# Nanobody mutations against a phenylacetic acid degradation-related protein

The starting design is a 112-residue nanobody (VHH) that rests its three CDR loops and part of its framework against a phenylacetic acid degradation-related protein from Alicycliphilus denitrificans. All structures and binding effects here are predicted by computation, and none is measured.

Target: MDSPFLGMLGVELVELRQDWCVLELEVHPRHCNRRGTLHGGMISALLDAGCVYAAITLNDESALAGGATVMLSVNFTSEAQSGTRIRVEALVERRGRGITFCSGRLLGPEGDLIAASHCAVKVYRAPE

Starting design: EVQLVESGGGLVQAGGSLRLSCVASGISVEYRPLAWYRQPPGNERDWVATIVMKVKLYADSVKGRFTVSRDNAKNTLYLQMNSLEPEDTATYYCWDIGLRIWGQGTLVTVSS

Predicted structure:
């Protein structure tokens, strides 16, 4: 996970707890394609980050592990315009032996769905 | 090459304070997911604190006593440890979550 990239883009980590992550972003022209709508790559980056953060929250005390995305599938359902505040909600669906399966939703200010994702994250615990 | 180097450990009496430093090279600490772990005498490395963007998380055993922070200008992660207890005696390590890299560790000994 590359938090410097997200930080430079103005992404805010609003909530991080076991199996759950919320990110928010105020959409500006720099996040948009030439048509002025939120770039599909930016949507994918937000959903990936949310799912990875949710996946790496191990233990009741929310100790973070390392993680790497193995698969990300994104359904783009609607567009977001510059000037809107958007929200990613990411949830762990199932923790396997090294692979954690997550879902993500990118929501507009009215709760309308902009995109949804499924993500498989390989989770690495810190070495002993 | 990416390196993390801890310092600031030492001997301190119970109730005292120390600030540990973890200086990074080869990467910027800005926005990076970074953590502190500690290994008490024995085999287990225990999680202490994590900083991710602006979010700071702490193990229950250190909440209210320890504070994690970073200084981007000095490319350094800090752990401020207050109200130290003998149970805090350990080798303290910084950990880069994304790269899965440890520092070398710095020893903290808290005497009664």
């Amino acid at each position: 996970m590359d938090s410097p990239f997200l930080g430079m883009l103005g992404v805010e980590l609003v909530e991080l707890r076991q199996d759950w992550c919320v990110l928010e972003l105020e959409v500006h022209p720099r996040h948009c394609n030439r048509r002025g709508t939120l770039h599909g790559g930016m949507i994918s980056a937000l959903l990936d980050a949310g799912c990875v953060y949710a996946a790496i929250t191990l233990n009741d005390e929310s100790a973070l592990a390392g993680g790497a995305t193995v698969m990300l599938s994104v359904n783009f359902t609607s567009e977001a315009q510059s000037g809107t505040r958007i929200r990613v909600e990411a949830l762990v669906e199932r923790r396997g032996r090294g692979i954690t399966f997550c879902s993500g939703r990118l929501l507009g200010p009215e709760g309308d769905l902009i995109a949804a994702s499924h993500c498989a994250v390989k989770v690495y615990r810190a070495p002993e | 090459e990416v390196q993390l180097v801890e310092s600031g450990g030492g001997l301190v009496q119970a109730g005292g304070s120390l600030r540990l430093s973890c200086v990074a090279s080869g990467i910027s600490v800005e926005y990076r997911p970074l953590a502190w772990y500690r290994q008490p005498p024995g085999n287990e490395r225990d999680w202490v604190a994590t900083i991710v963007m602006k979010v700071k998380l702490y193990a229950d055993s250190v909440k209210g006593r320890f504070t994690v922070s970073r200084d981007n200008a000095k490319n350094t992660l800090y752990l401020q440890m207050n109200s130290l207890e003998p149970e805090d005696t350990a080798t303290y390590y910084c950990w880069d979550i994304g790269l899965r890299i440890w520092g070398q560790g710095t020893l903290v000994t808290v005497s009664s």

Numbering runs sequentially along each chain, without an antibody scheme. CDR1 lies on the target's N-terminal helix at Ser3, Pro4 and Gly7. CDR2 covers a hydrophobic patch formed by target Leu6, Leu13, Tyr53 and Leu64. CDR3 and the framework meet the target's Glu61–Leu64 loop and C-terminal stretch. Each variant is built on, and compared with, the working design, meaning the best one so far.

## p.Arg32Met + p.Arg100Lys

Binder Arg32 in CDR1 touches target Pro4, and Arg100 in CDR3 lies against target Tyr124. Modeled with methionine and lysine in their places, the binder appears to lose binding strength.

The variant has no reliable placement, so contacts cannot explain the loss or assign it to either mutation. Both arginines stay.

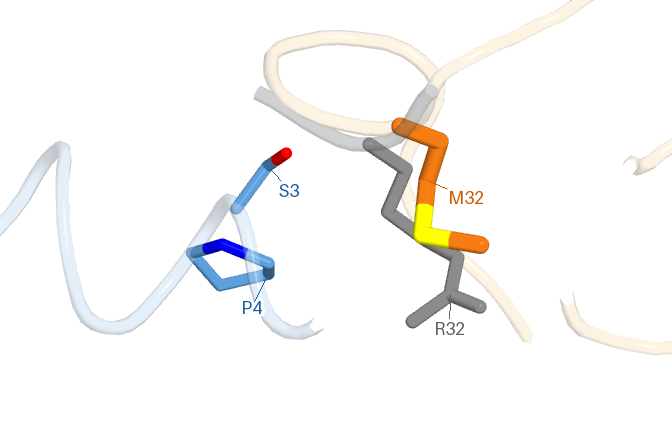
Binder p.Arg32Met beside target Ser3 and Pro4, with the old side chain gray, the new one orange and target residues blue. In every panel, a dashed line is a polar contact in that particular model; only those that persist from model to model count as bonds in the text.

## p.Leu57Lys

Binder Leu57 in CDR2 only grazes target Leu16, Ser62 and Leu64. For the lysine variant, the predicted strength of binding grows.

Lys57 settles against target Leu64. Lysine may suit the rim of the hydrophobic patch because its methylene groups can cover a leucine while its charged tip stays in water, near an acidic target loop. The mutation enters the working design.

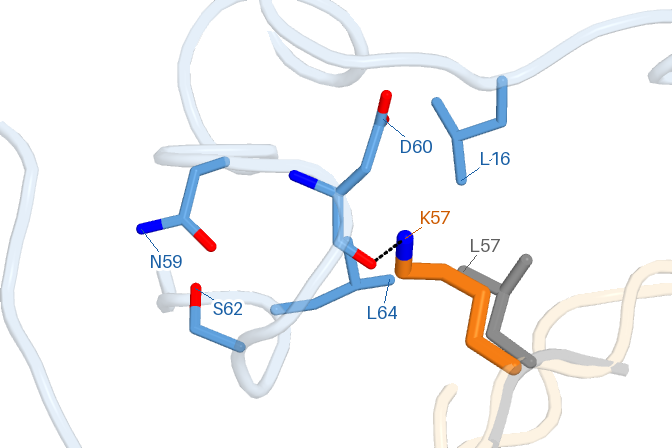
Binder p.Leu57Lys with target Leu16, Asn59, Asp60, Ser62 and Leu64.

## p.Pro33Gln + p.Arg100Met

Binder Pro33 in CDR1 rests on target Ser3, and binder Arg100 on target Tyr124. With glutamine and methionine there, the binder is predicted to hold the target less firmly.

Gln33 hydrogen-bonds to target Ser3 and Tyr53, Met100 still touches target Tyr124, and binder Tyr31 gains a backbone hydrogen bond to Ser3. These contacts do not explain the decline, and they show that added hydrogen bonds guarantee nothing. Neither mutation is kept.

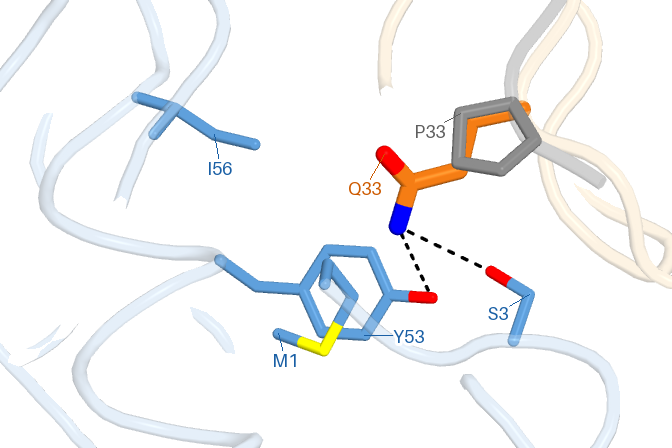
Binder p.Pro33Gln with target Met1, Ser3, Tyr53 and Ile56.

## p.Pro33Thr + p.Met53Glu

Binder Pro33 touches target Ser3, while Met53 in CDR2 leans on target Leu13. If the binder is given threonine and glutamate here, it is expected to bind far worse.

No dependable binding arrangement emerges. Stripping water from a carboxylate beside a leucine is a plausible cost, although this variant cannot separate the two mutations. The pair is dropped.

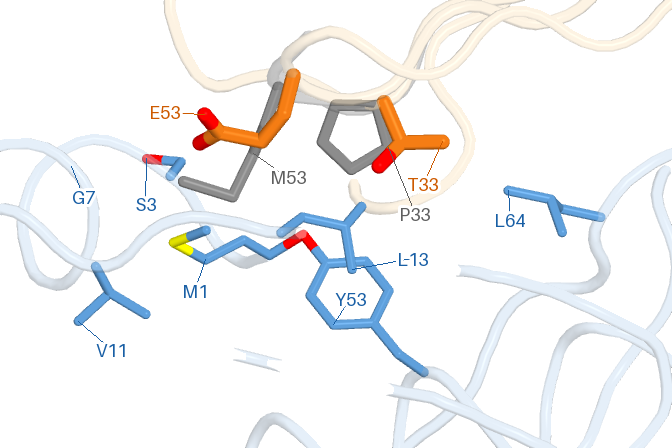
Binder p.Pro33Thr + p.Met53Glu among target residues including Ser3, Leu13, Tyr53 and Leu64.

## p.Val55Leu

Binder Val55 in CDR2 contacts Leu13 on a target strand. The computed effect of leucine on binding is roughly neutral.

Leu55 reaches both target Leu13 and Leu16. Among other shifts, binder Lys57 gains a hydrogen bond to the backbone of target Leu16, while binder Met53 loses its contact with Leu13. The gains and losses may cancel, and Val55 stays.

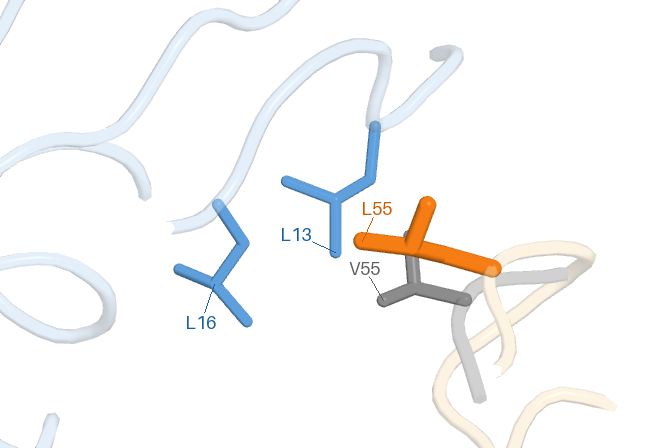
Binder p.Val55Leu with target Leu13 and Leu16.

## p.Tyr31Trp + p.Thr50Lys

Binder Tyr31 in CDR1 covers target Ser3, Pro4 and Gly7, and Thr50 in CDR2 meets target Leu64. Tryptophan and lysine are evaluated together at these sites, and the predicted effect on binding is strongly unfavorable.

The variant's position on the target is uncertain. A long, charged side chain may fit poorly where threonine meets Leu64, but either mutation could contribute. The working design is unchanged.

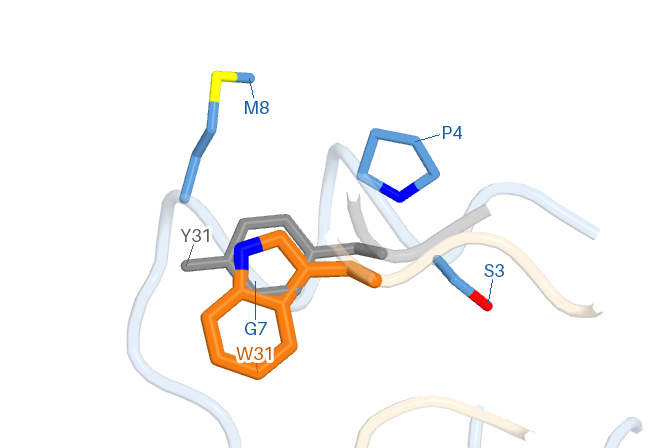
Binder p.Tyr31Trp with target Ser3, Pro4, Gly7 and Met8.

## p.Tyr31Trp + p.Pro33Thr

Binder Tyr31 and Pro33 both touch target Ser3, with the tyrosine extending over Pro4 and Gly7. What is modeled here is tryptophan with threonine, and the pair appears to enhance binding.

Trp31 covers the same helix residues with a broader ring, and Thr33 hydrogen-bonds to target Ser3. Either could supply the gain, and both enter the working design. Their success together suggests that p.Met53Glu and p.Thr50Lys drove the losses in the earlier pairings.

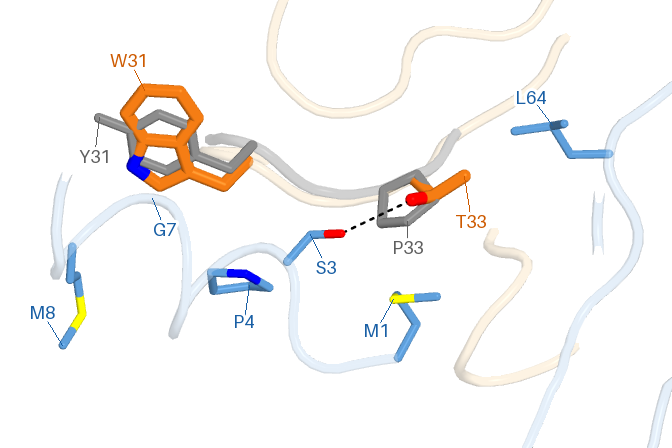
Binder p.Tyr31Trp + p.Pro33Thr with target residues including Ser3, Pro4, Gly7 and Met8.

## p.Trp31Ser

Binder Trp31 spans target Ser3, Pro4 and Gly7. For the serine variant, predicted binding strength shrinks sharply.

Ser31 merely brushes target Asp2, Ser3 and Gly7, and binder Trp102 loses contact with target Ala126. Glycine leaves an open spot on a helix surface, which a broad ring can probably cover and a serine cannot. Trp31 stays.

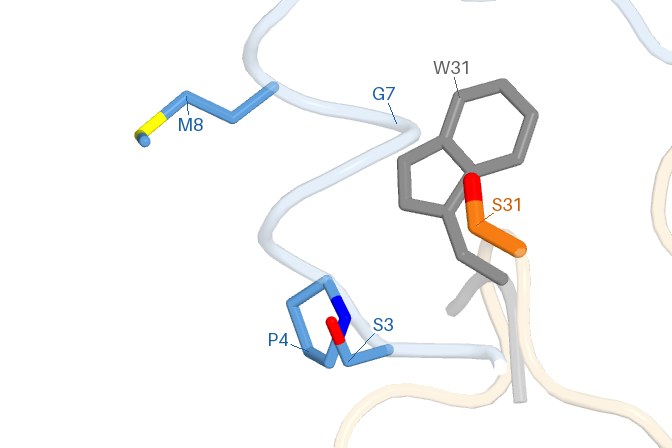
Binder p.Trp31Ser with target Ser3, Pro4, Gly7 and Met8.

## p.Val55Ile

Binder Val55 sits against target Leu13. With isoleucine, the modeled binder holds the target about as firmly.

Ile55 touches target Leu13 and Glu15, and binder Trp102 picks up target Pro127. As with leucine, the extra carbon brings no clear benefit, suggesting that valine already supplies the useful hydrophobic contact. Val55 is retained.

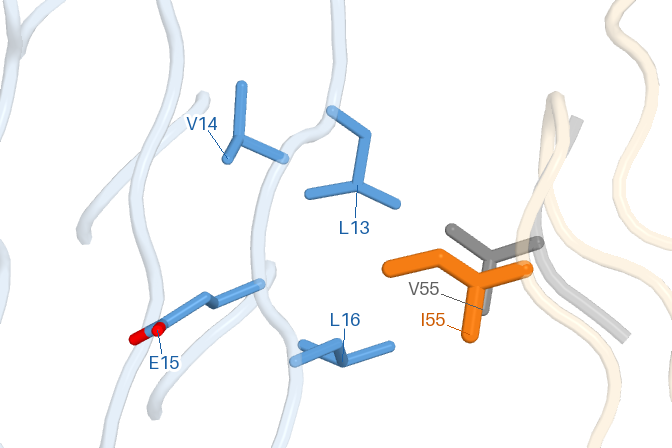
Binder p.Val55Ile with target Leu13, Val14, Glu15 and Leu16.

## p.Arg32Asn + p.Val52His

Binder Arg32 now only skims target Ser3 and Pro4, whereas Val52 in CDR2 nestles among target Leu13, Tyr53 and Leu64. Given asparagine and histidine, the binder is predicted to bind far worse.

The modeling yields no trustworthy complex. A bulky, polar imidazole may crowd the valine's site, though losing the arginine could also matter. Neither mutation is kept.

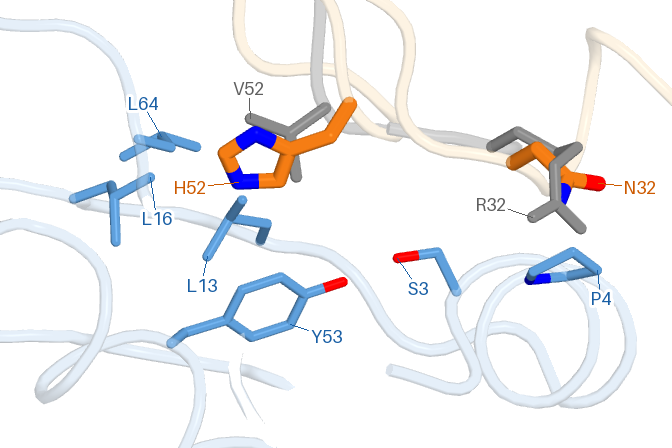
Binder p.Arg32Asn + p.Val52His, overlaid on the working design's pose, with target Ser3, Pro4, Leu13, Leu16, Tyr53 and Leu64.

## p.Val52Thr + p.Ile97Leu

Binder Val52 contacts target Leu13, Tyr53 and Leu64, and Ile97 in CDR3 also meets that Leu64. The predicted effect of threonine and leucine on binding is strongly favorable.

Thr52 gives up Leu13 but stays against target Tyr53 and Leu64, adding a hydrogen bond to the tyrosine. Leu97 shifts to target Ala65. Elsewhere, binder Trp31 trades its close fit against target Ser3 for Met8, and binder Met53 reaches Ser3.

Threonine has nearly the shape of valine, so it plausibly offers the tyrosine a polar partner without crowding. Its share of the gain cannot be separated from that of Leu97, and both enter the working design.

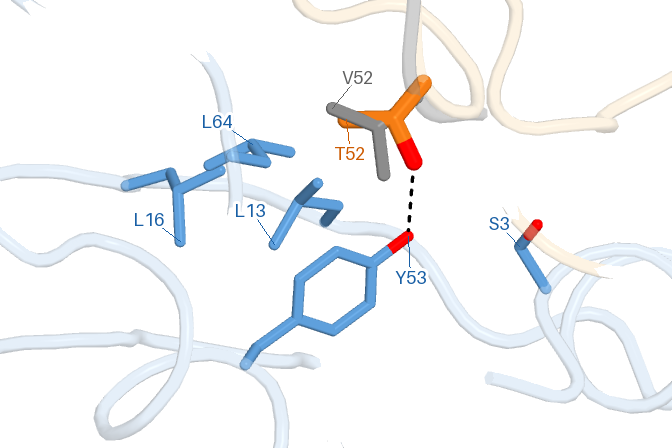
Binder p.Val52Thr with target Ser3, Leu13, Leu16, Tyr53 and Leu64.

## p.Arg32Asn + p.Thr50Ile

Binder Arg32 lightly touches target Ser3 and Pro4, and binder Thr50 rests on target Leu64. Asparagine and isoleucine are evaluated here, and the computed verdict on binding is strongly unfavorable.

The variant cannot be placed with confidence. Isoleucine may be too bulky beside Leu64, or Arg32 may matter more than its slight contact implies. Both mutations are discarded.

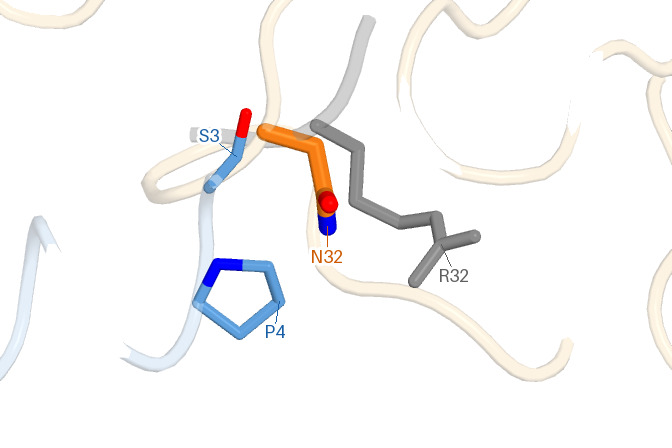
Binder p.Arg32Asn with target Ser3 and Pro4.

## p.Thr33Ile + p.Leu97Arg

Binder Thr33 hydrogen-bonds to target Ser3, and binder Leu97 lies on target Ala65. Isoleucine and arginine are modeled in their places, and they appear to impair binding severely.

No reliable contacts can be read. Isoleucine lacks the hydroxyl that bonds to Ser3, and arginine brings bulk and charge to a small nonpolar contact, so either could be responsible. Thr33 and Leu97 stay.

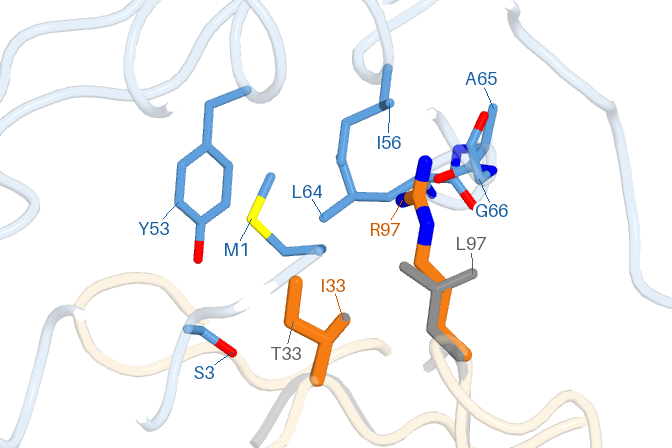
Binder p.Thr33Ile + p.Leu97Arg, overlaid on the working design's pose, with target residues including Ser3, Tyr53, Leu64 and Ala65.

## p.Arg32Asn + p.Leu97Glu

Binder Arg32 sits at the fringe of target Ser3 and Pro4, while binder Leu97 contacts target Ala65. For the asparagine and glutamate variant, predicted binding strength falls steeply.

The binding arrangement is again unresolved, and the pair is dropped. Glutamate may be poorly solvated against alanine. However, every variant carrying p.Arg32Asn fares badly, so that mutation is also suspect.

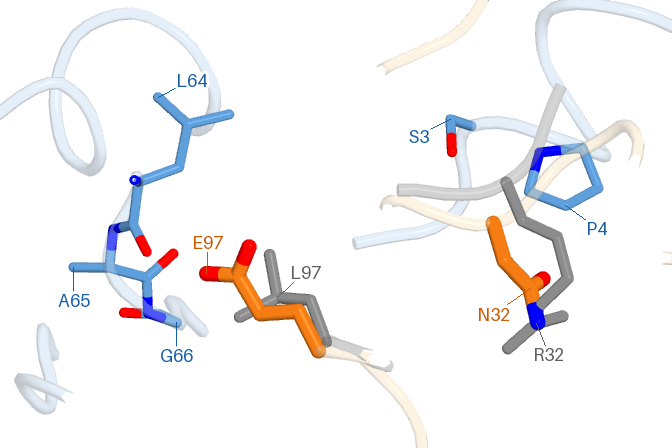
Binder p.Arg32Asn + p.Leu97Glu, overlaid on the working design's pose, with target Ser3, Pro4, Leu64, Ala65 and Gly66.

## p.Thr33Asp

Binder Thr33 makes a hydrogen bond to target Ser3. With aspartate, the binder is predicted to hold the target far less firmly.

Asp33 keeps that bond, and binder Leu97 gains contact with target Leu64. However, binder Trp31, Thr52 and Met53 lose their close fits against target Met8, Tyr53 and Ser3, respectively. A charge this near the hydrophobic patch probably unsettles its neighbors. Thr33 stays.

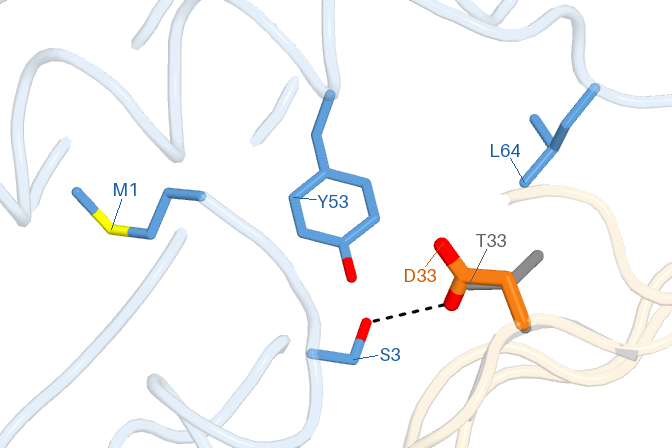
Binder p.Thr33Asp with target Met1, Ser3, Tyr53 and Leu64.

## p.Thr52Ile + p.Leu97Ala

Binder Thr52 hydrogen-bonds to target Tyr53 and touches Leu64, and binder Leu97 meets target Ala65. If given isoleucine and alanine, the binder is expected to bind worse.

Ile52 contacts target Leu13, Leu16, Tyr53 and Leu64 but cannot form the hydrogen bond, and Ala97 makes no lasting contact. Binder Trp31 loses target Met8 and its backbone bond to Ser3, while binder Thr50 loses target Leu64. Wider hydrophobic contact apparently fails to offset these losses, and neither mutation is kept.

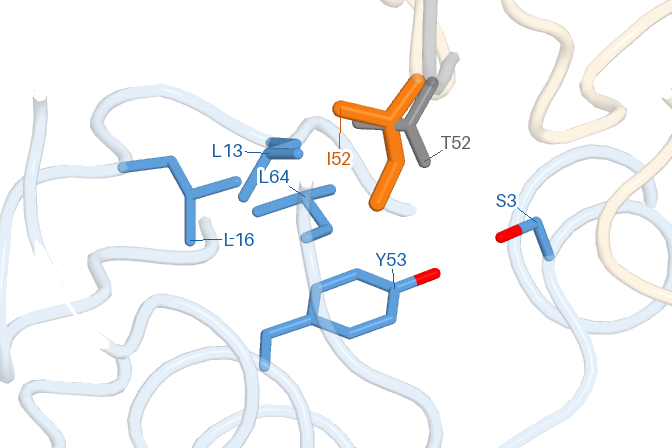
Binder p.Thr52Ile with target Ser3, Leu13, Leu16, Tyr53 and Leu64.

## The resulting design

The best design overall carries p.Tyr31Trp + p.Pro33Thr + p.Val52Thr + p.Leu57Lys + p.Ile97Leu. It is predicted to bind far better than the starting design, and its interface is modeled with confidence.

Final design: EVQLVESGGGLVQAGGSLRLSCVASGISVEWRTLAWYRQPPGNERDWVATITMKVKKYADSVKGRFTVSRDNAKNTLYLQMNSLEPEDTATYYCWDLGLRIWGQGTLVTVSS

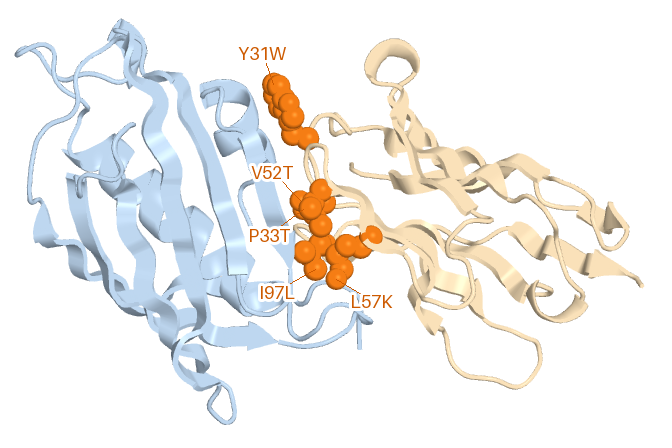
The whole final complex, with the target pale blue, the binder pale orange and side chains that differ from the start as orange spheres.

## What this target wants from a binder

At the target's N-terminal helix, the predictions favor a large aromatic at binder position 31, covering target Pro4, Gly7 and Met8. Position 33 does best with a small, neutral hydrogen-bond partner for target Ser3.

On the hydrophobic patch, they favor compact threonines at binder positions 50 and 52, the latter bonding to target Tyr53. Binder Met53 adds nonpolar cover for target Leu6 and Leu13, and valine, leucine or isoleucine serve about equally at position 55. At the rim, binder Lys57 lies on target Leu64 and bonds to the backbone of Ser62, and it is the only gain traced to a single mutation.

In CDR3, the favored design sets Leu97 against target Ala65 and keeps Arg100 on target Tyr124. Binder Trp47 covers the target's Glu61–Ala63 stretch, and binder Tyr37, Trp95 and Trp102 gather around target Pro127, though no variant tests these aromatics.

The predictions argue most directly against serine at binder position 31 and aspartate at 33. Paired mutations give less certain warnings against charge at 50, 53 or 97, extra bulk at 50 or 52, alanine at 97, and replacing Arg32 or Arg100.